User: A tryptophan on one strand anchors the site on this target, a DUF5348 domain-containing protein from Fibrobacter sp.

The target: MEWKIEVETNCGYRINGYPLRFRIGERCLEILEIEDRWFSKGFCYFKVFTDNAKHYILKRSADTGIWSAWEVRVNS

The starting nanobody, numbered sequentially: QVQLQESGGGLVQAGGSLRLSCAASGSIYSIGIAGWYRQAPGKQRELVAHSFDDDDSYYADSVKGRFTISRDNAKNTVYLQMNSLKPEDTAVYYCNAMVWLRDGSLDYYWGQGTQVTVSS

Computed backbone of the complex, before any changes:
Amino acid sequence: MEWKIEVETNCGYRINGYPLRFRIGERCLEILEIEDRWFSKGFCYFKVFTDNAKHYILKRSADTGIWSAWEVRVNS
Amino acid sequence: QVQLQESGGGLVQAGGSLRLSCAASGSIYSIGIAGWYRQAPGKQRELVAHSFDDDDSYYADSVKGRFTISRDNAKNTVYLQMNSLKPEDTAVYYCNAMVWLRDGSLDYYWGQGTQVTVSS
């Protein structure tokens, strides 16, 4: 399931910024670890582990700055 | 239920070529971001290449111009063509992938690794 999310980062508009926390609806999730990252020409991706003990893929569009999230299962 | 199976590793002389394959099996709708990493003895695992589902690719500087990542989505397989191999390319090569399943979930897998050994 895809969520459009609000993300707080350490560096606003800079391309090398890191997500610190994000909101899904009313739930705020703290990022405890950035496990991997991928950078294409159009998108930045982060695999994160959060304080609810789940893993997510966070995706930011370079063009629009809009973030999306998906829950990801690891070693399932 | 899903497995990533690497193949194509082996022993090759410097200057030679190898093609690695990573086949994903199971109830897979599509492969998302996939990649190859490598780990030499006593070193940390390092990125080699990423393949994105929009046909974009990313390469580590140490392999640019020598390695090409590609995919065949009909076969759910990702390839790494390795040309002009050097002894410093010797490592265990691991694939990983994000995989969309037919039930709508997103899973993340690592392969078990395949040894590549480049002799002088």
């Amino acid at each position: 399931m895809e969520w459009k999310i609000e993300v707080e980062t350490n560096c606003g508009y800079r391309i090398n910024g890191y997500p610190l926390r994000f909101r899904i609806g009313e739930r705020c999730l703290e990022i405890l670890e950035i496990e991997d990252r991928w950078f294409s020409k159009g998108f930045c991706y982060f695999k994160v582990f959060t304080d609810n003990a789940k893993h997510y893929i966070l995706k930011r569009s370079a063009d629009t700055g809009i973030w999306s999230a998906w829950e990801v299962r690891v070693n399932s | 239920q899903v497995q990533l199976q690497e193949s194509g590793g082996g022993l090759v002389q410097a200057g030679g070529s190898l093609r690695l394959s990573c086949a994903a099996s199971g109830s897979i709708y599509s492969i998302g971001i996939a990649g190859w990493y490598r780990q030499a003895p006593g070193k940390q695992r390092e990125l080699v290449a990423h393949s994105f589902d929009d046909d974009d690719s990313y390469y580590a500087d140490s392999v640019k111009g020598r390695f090409t990542i590609s995919r065949d989505n009909a076969k759910n397989t990702v390839y790494l063509q390795m040309n002009s191999l050097k002894p410093e390319d010797t490592a265990v090569y691991y694939c990983n992938a994000m995989v969309w399943l037919r039930d709508g979930s997103l899973d993340y897998y690592w392969g078990q690794g395949t040894q590549v050994t480049v002799s002088s």

How does the nanobody meet that tryptophan?

Advisor: Binder Ile33, His50, Phe52, Met98 and Tyr108 gather around it, target Trp38, while CDR3 runs along target Val72 and Arg73. All structures and binding changes here are computed, not measured. Each round alters the template, meaning the best binder so far.

User: In CDR3, Tyr108 hydrogen-bonds to target Asp36, contacts Trp38, Lys47 and Val74, and pairs backbones with Arg73. Does Tyr108Leu compromise recognition?

Advisor: Yes, predicted recognition is compromised, and the pose becomes uncertain. This template may depend on the ring or its hydroxyl.

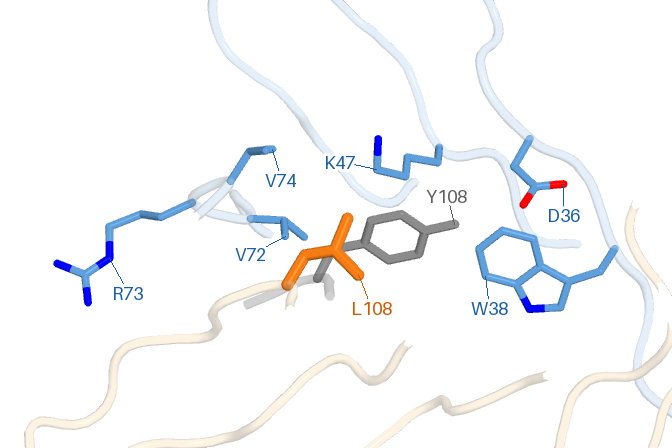
Tyr108Leu near target Asp36, Trp38 and Lys47, with the old side chain gray, the new one orange and target residues blue. The close-ups each come from a single predicted structure, whose polar contacts are dashed; the text follows the consensus of the predictions, so the two can differ.

User: In CDR2, Phe52 lies against target Trp38, Phe39, Ser40 and Tyr45. Asp56 contacts target Ser40 and Lys41, hydrogen-bonding to the latter's backbone. Is Phe52His with Asp56Ser a gain, a loss or neutral?

Advisor: A large predicted loss, with no reliable placement. Polar histidine may suit this aromatic patch poorly, though either substitution could be responsible.

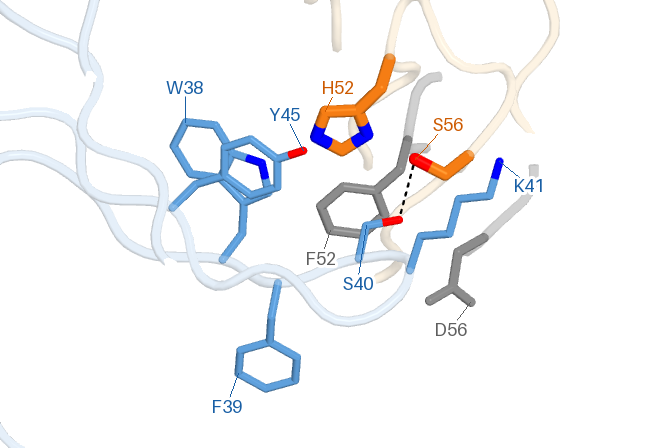
Phe52His and Asp56Ser near target Trp38, Lys41 and Tyr45.

User: In CDR3, Leu101 grazes target Arg73, while Asp107 forms a salt bridge with it and hydrogen-bonds to target Ser76. Will Leu101Ile with Asp107Ser bind worse?

Advisor: No, about equally by prediction, so the template stays. Ile101 has no lasting contact, Ser107 only brushes the target, and binder Ser105 now rests on target Arg73. The salt bridge seems dispensable, perhaps because water competes for it.

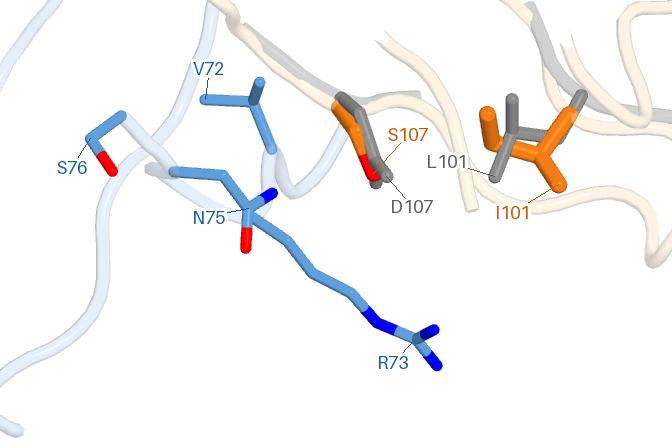
Leu101Ile and Asp107Ser near target Arg73, Asn75 and Ser76.

User: CDR1's Ile33 sits against target Trp38 and Tyr45, and CDR3's Asn96 just reaches target Asp36. Can Ile33Ala with Asn96Ser be considered beneficial?

Advisor: No, the pair is predicted to be highly detrimental, and no convincing complex emerges. Alanine probably leaves a gap beside the rings, but Asn96Ser may contribute.

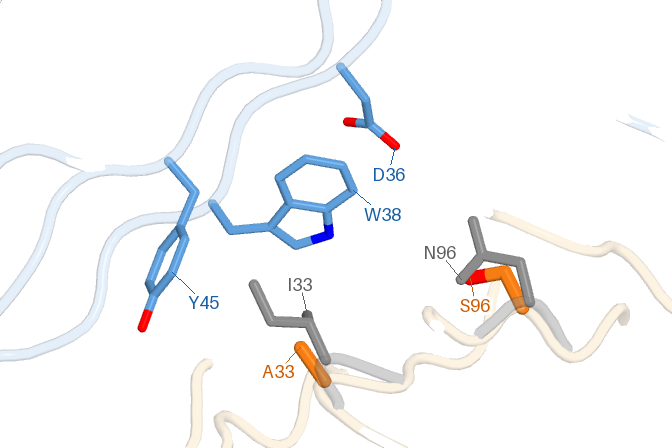
Ile33Ala and Asn96Ser laid onto the template's pose, near target Asp36, Trp38 and Tyr45.

User: CDR2's Asp54 skims target Ser40 and Phe43. Does Asp54Glu compromise recognition?

Advisor: No, predicted recognition is essentially unaffected, and the template stands. Glu54 makes no steady contact, while binder Asp55 gains a backbone hydrogen bond with target Lys41. This template apparently has room for the longer acid.

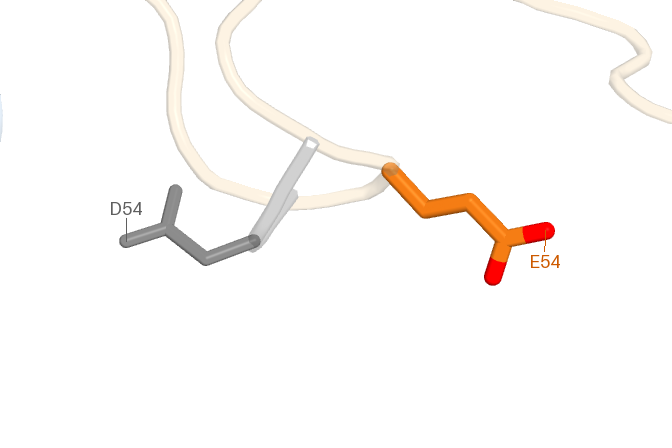
Asp54Glu, with the old binder laid onto the new pose and no target residue close enough to draw.

User: CDR3's Leu106 touches target Val72 and pairs backbones with Arg73. How would you label Leu106Phe?

Advisor: As a large predicted loss, with the pose in doubt. A rigid, bulkier ring may not fit where the backbones must stay close.

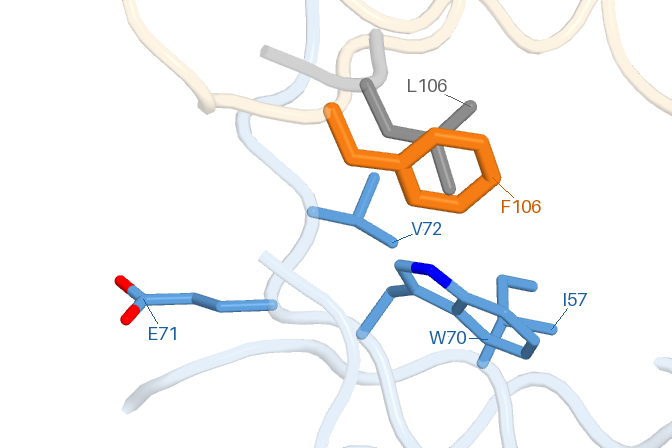
Leu106Phe near target Ile57, Trp70 and Val72.

User: Back to Phe52 on the target's aromatic patch, and Asp54 at its edge. Will Phe52Arg with Asp54Met bind worse?

Advisor: Yes, far worse in the prediction, without a dependable pose. Burying arginine's charge is plausibly costly, though the methionine's effect cannot be separated.

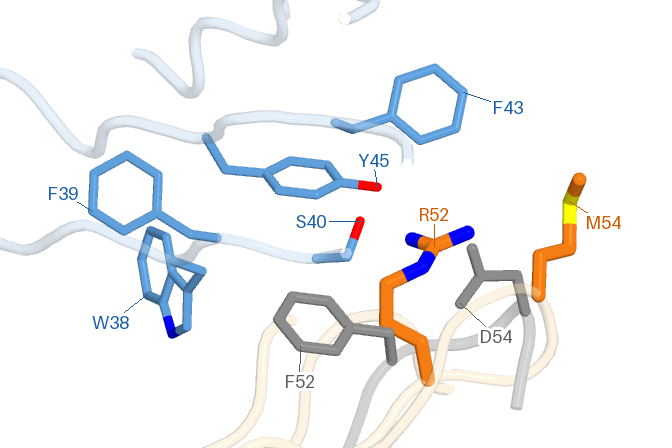
Phe52Arg and Asp54Met laid onto the template's pose, near target Trp38, Phe43 and Tyr45.

User: CDR1's Gly32 has no stable contact, and CDR3's Ser105 hydrogen-bonds to target Arg73. Is Gly32Phe with Ser105Tyr beneficial?

Advisor: Yes, the pair is predicted to help, and it becomes the template. Phe32 meets target Tyr45, and Tyr105 lies against target Arg73. Binder Met98 also reaches target Val72, and binder Asp107 hydrogen-bonds to target Asn75. Both rings probably bury more surface, but neither can be credited alone.

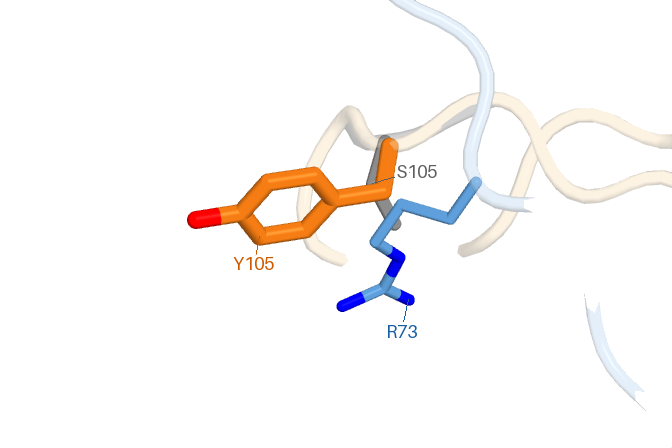
Ser105Tyr beside target Arg73.

User: Tyr108 now contacts target Lys47 and Val74 and pairs backbones with Arg73 and Asn75. Does Tyr108Leu compromise recognition here?

Advisor: Yes, predicted recognition suffers. Leu108 retains only target Arg73 and Val74. Binder Phe32 moves from target Tyr45 to Trp70, and binder His50 loses its hydrogen bond to target Trp38. In this setting, the smaller side chain seems to unsettle the wider interface.

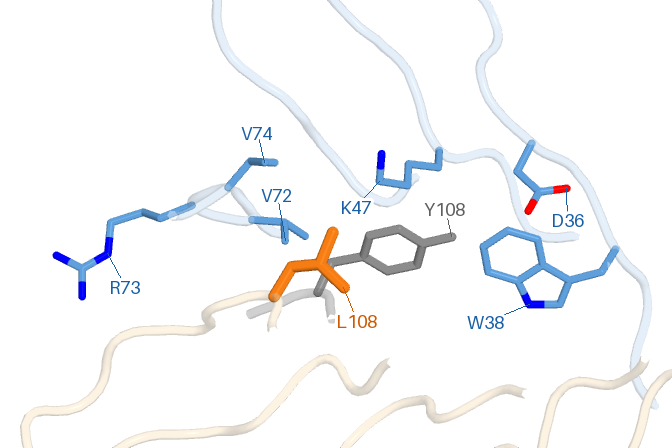
Tyr108Leu near target Lys47, Arg73 and Val74.

User: Asp54 now brushes only target Phe43. Gain, loss or neutral for Asp54Glu?

Advisor: A large predicted loss. Glu54 again finds no lasting partner, binder Asp56 hydrogen-bonds to target Ser40, and binder Phe32 leaves target Tyr45. These shifts hardly explain so large a drop, but tolerance evidently depends on the template.

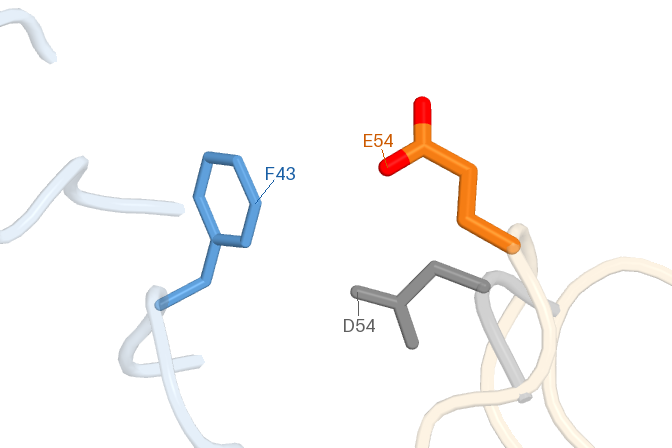
Asp54Glu near target Phe43.

User: Phe52 still covers target Trp38, Phe39, Ser40 and Tyr45. Will Phe52Leu bind worse?

Advisor: No, it is predicted to bind better, and it is carried forward. Leu52 keeps all those partners except Phe39. Binder Leu47 reaches target Trp38 and binder Tyr37 settles against target Asp36, while Phe32 switches to target Trp70 and His50 gives up its hydrogen bond. Leucine stays hydrophobic, unlike histidine or arginine, and its smaller size may let the framework approach.

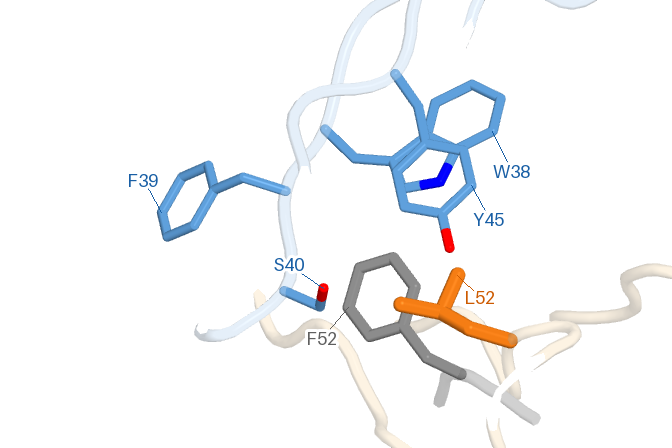
Phe52Leu near target Trp38, Ser40 and Tyr45.

User: With Leu52 in place, Tyr108 touches target Lys47, Val72 and Val74 and pairs backbones with Arg73. Is Tyr108Leu beneficial?

Advisor: Yes, this time it is predicted to be beneficial, and it joins the template. Leu108 holds target Lys47, Val72 and the Arg73 pairing. Only Phe52Leu distinguishes this attempt from the previous one, so it likely seats the binder in a way that suits leucine here.

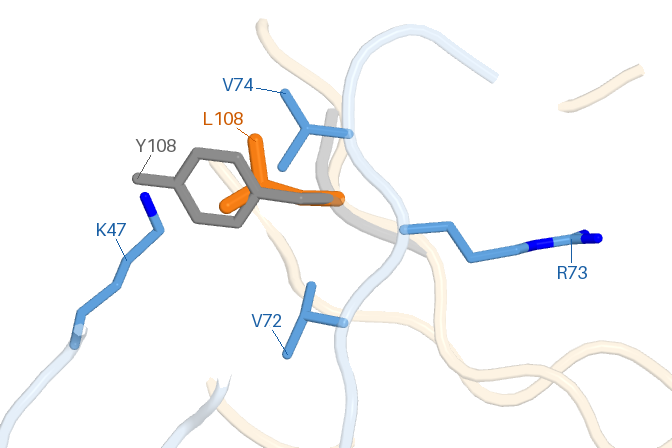
Tyr108Leu near target Lys47, Val72 and Arg73.

User: Ile33 still rests on target Trp38 and Tyr45. Does Ile33Arg compromise recognition?

Advisor: Yes, predicted recognition weakens. Arg33 keeps target Trp38 and forms a salt bridge with Asp36, but binder Tyr37 loses its hold on that aspartate. Binder Phe32 trades target Trp70 for Trp38, Tyr45 and Ile57. The new charge pair apparently cannot repay the displaced hydrogen bond and isoleucine's snug fit.

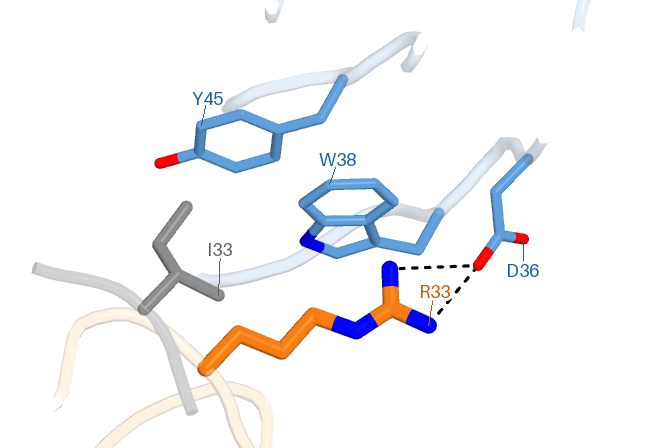
Ile33Arg near target Asp36, Trp38 and Tyr45.

User: CDR2's Ser57 lightly touches target Phe39. Which label fits Ser57Thr?

Advisor: A predicted loss. Thr57 grazes target Ser40 instead, and binder Leu52 loses that serine. Binder Asp56 swaps its hydrogen bond from the target's Lys41 backbone to Ser40. Threonine's branching may nudge the loop out of position.

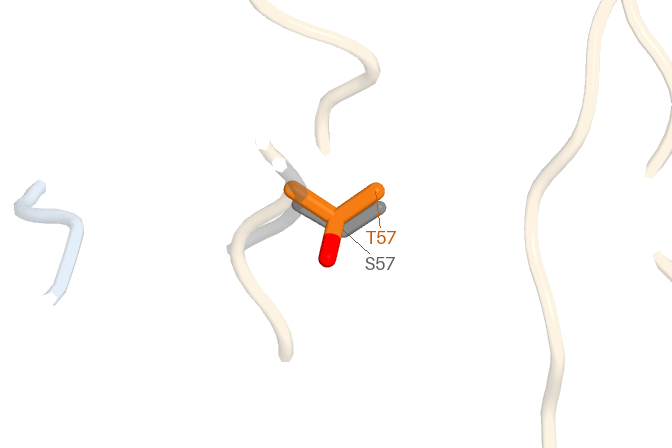
Ser57Thr, with no target residue close enough to draw.

User: Leu101 skims target Arg73, and Tyr105 leans on it. Will Leu101Pro with Tyr105Ile bind worse?

Advisor: No, predicted binding is about equal, and the template is unchanged. Pro101 has no steady partner, Ile105 contacts target Glu71 and Arg73, and binder Asp107 no longer packs against the arginine. Nonpolar bulk may serve at 105 as well as a ring does.

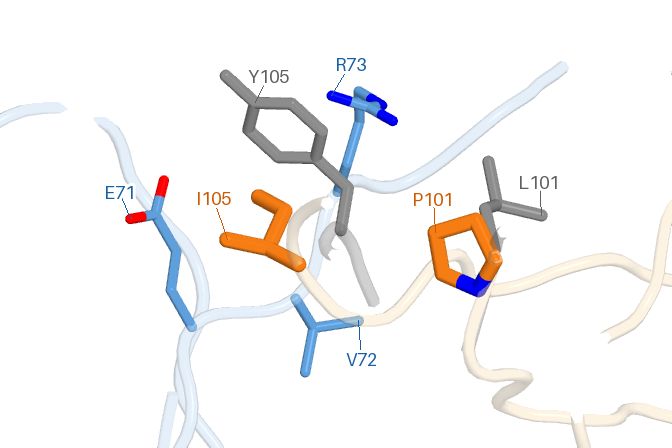
Leu101Pro and Tyr105Ile near target Glu71 and Arg73.

User: Asp56 contacts target Ser40 and hydrogen-bonds to the Lys41 backbone. Can Asp56Ser be regarded as beneficial?

Advisor: No, it is predicted to be inconsequential and is not kept. Ser56 merely brushes target Ser40, while binder Tyr109 reaches target Asn75. The lost bond seems to matter little, which hints that Phe52His drove the earlier paired loss, albeit on another template.

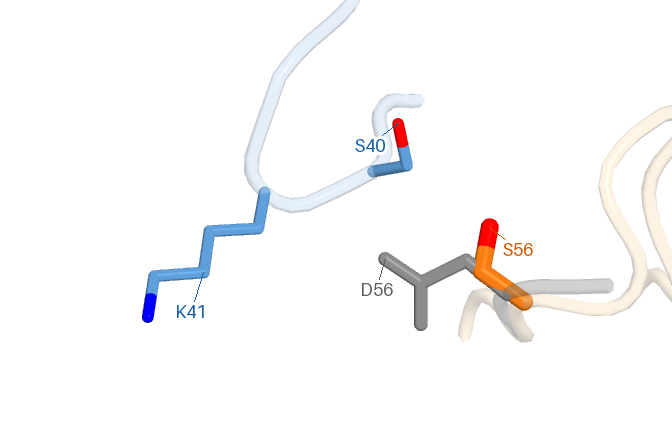
Asp56Ser near target Ser40 and Lys41.

User: Which design is best overall?

Advisor: The one carrying Gly32Phe, Phe52Leu, Ser105Tyr and Tyr108Leu. It is predicted to bind far better than the start, with a confidently modelled interface.

Its sequence: QVQLQESGGGLVQAGGSLRLSCAASGSIYSIFIAGWYRQAPGKQRELVAHSLDDDDSYYADSVKGRFTISRDNAKNTVYLQMNSLKPEDTAVYYCNAMVWLRDGYLDLYWGQGTQVTVSS

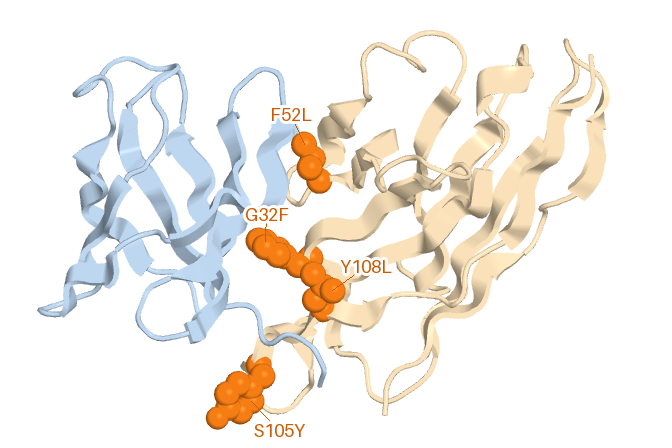
The final complex, with the target pale blue, the binder pale orange and the substituted side chains as orange spheres.

User: So what does this target want from a binder?

Advisor: The predictions favor hydrophobic cover for target Trp38 and Tyr45 from binder Ile33 and Leu52, with Leu47, His50 and Tyr58 also surrounding Trp38. Binder Tyr37 hydrogen-bonds to target Asp36, and Asp53 engages target Tyr45 and Lys59. Binder Phe32 and Trp100 supply rings against target Trp70.

In CDR3, they favor leucines at 106 and 108, touching target Val72 and pairing backbones with Arg73, although Leu108 helps only once Leu52 is present. Position 105 appears to accept tyrosine or isoleucine, while 56, 101 and 107 look forgiving.

They disfavor arginine at 33, phenylalanine at 106, threonine at 57 and, with Phe32 and Tyr105 present, glutamate at 54. Alanine at 33 and polar or charged residues at 52 also look risky, though these appear only in paired substitutions.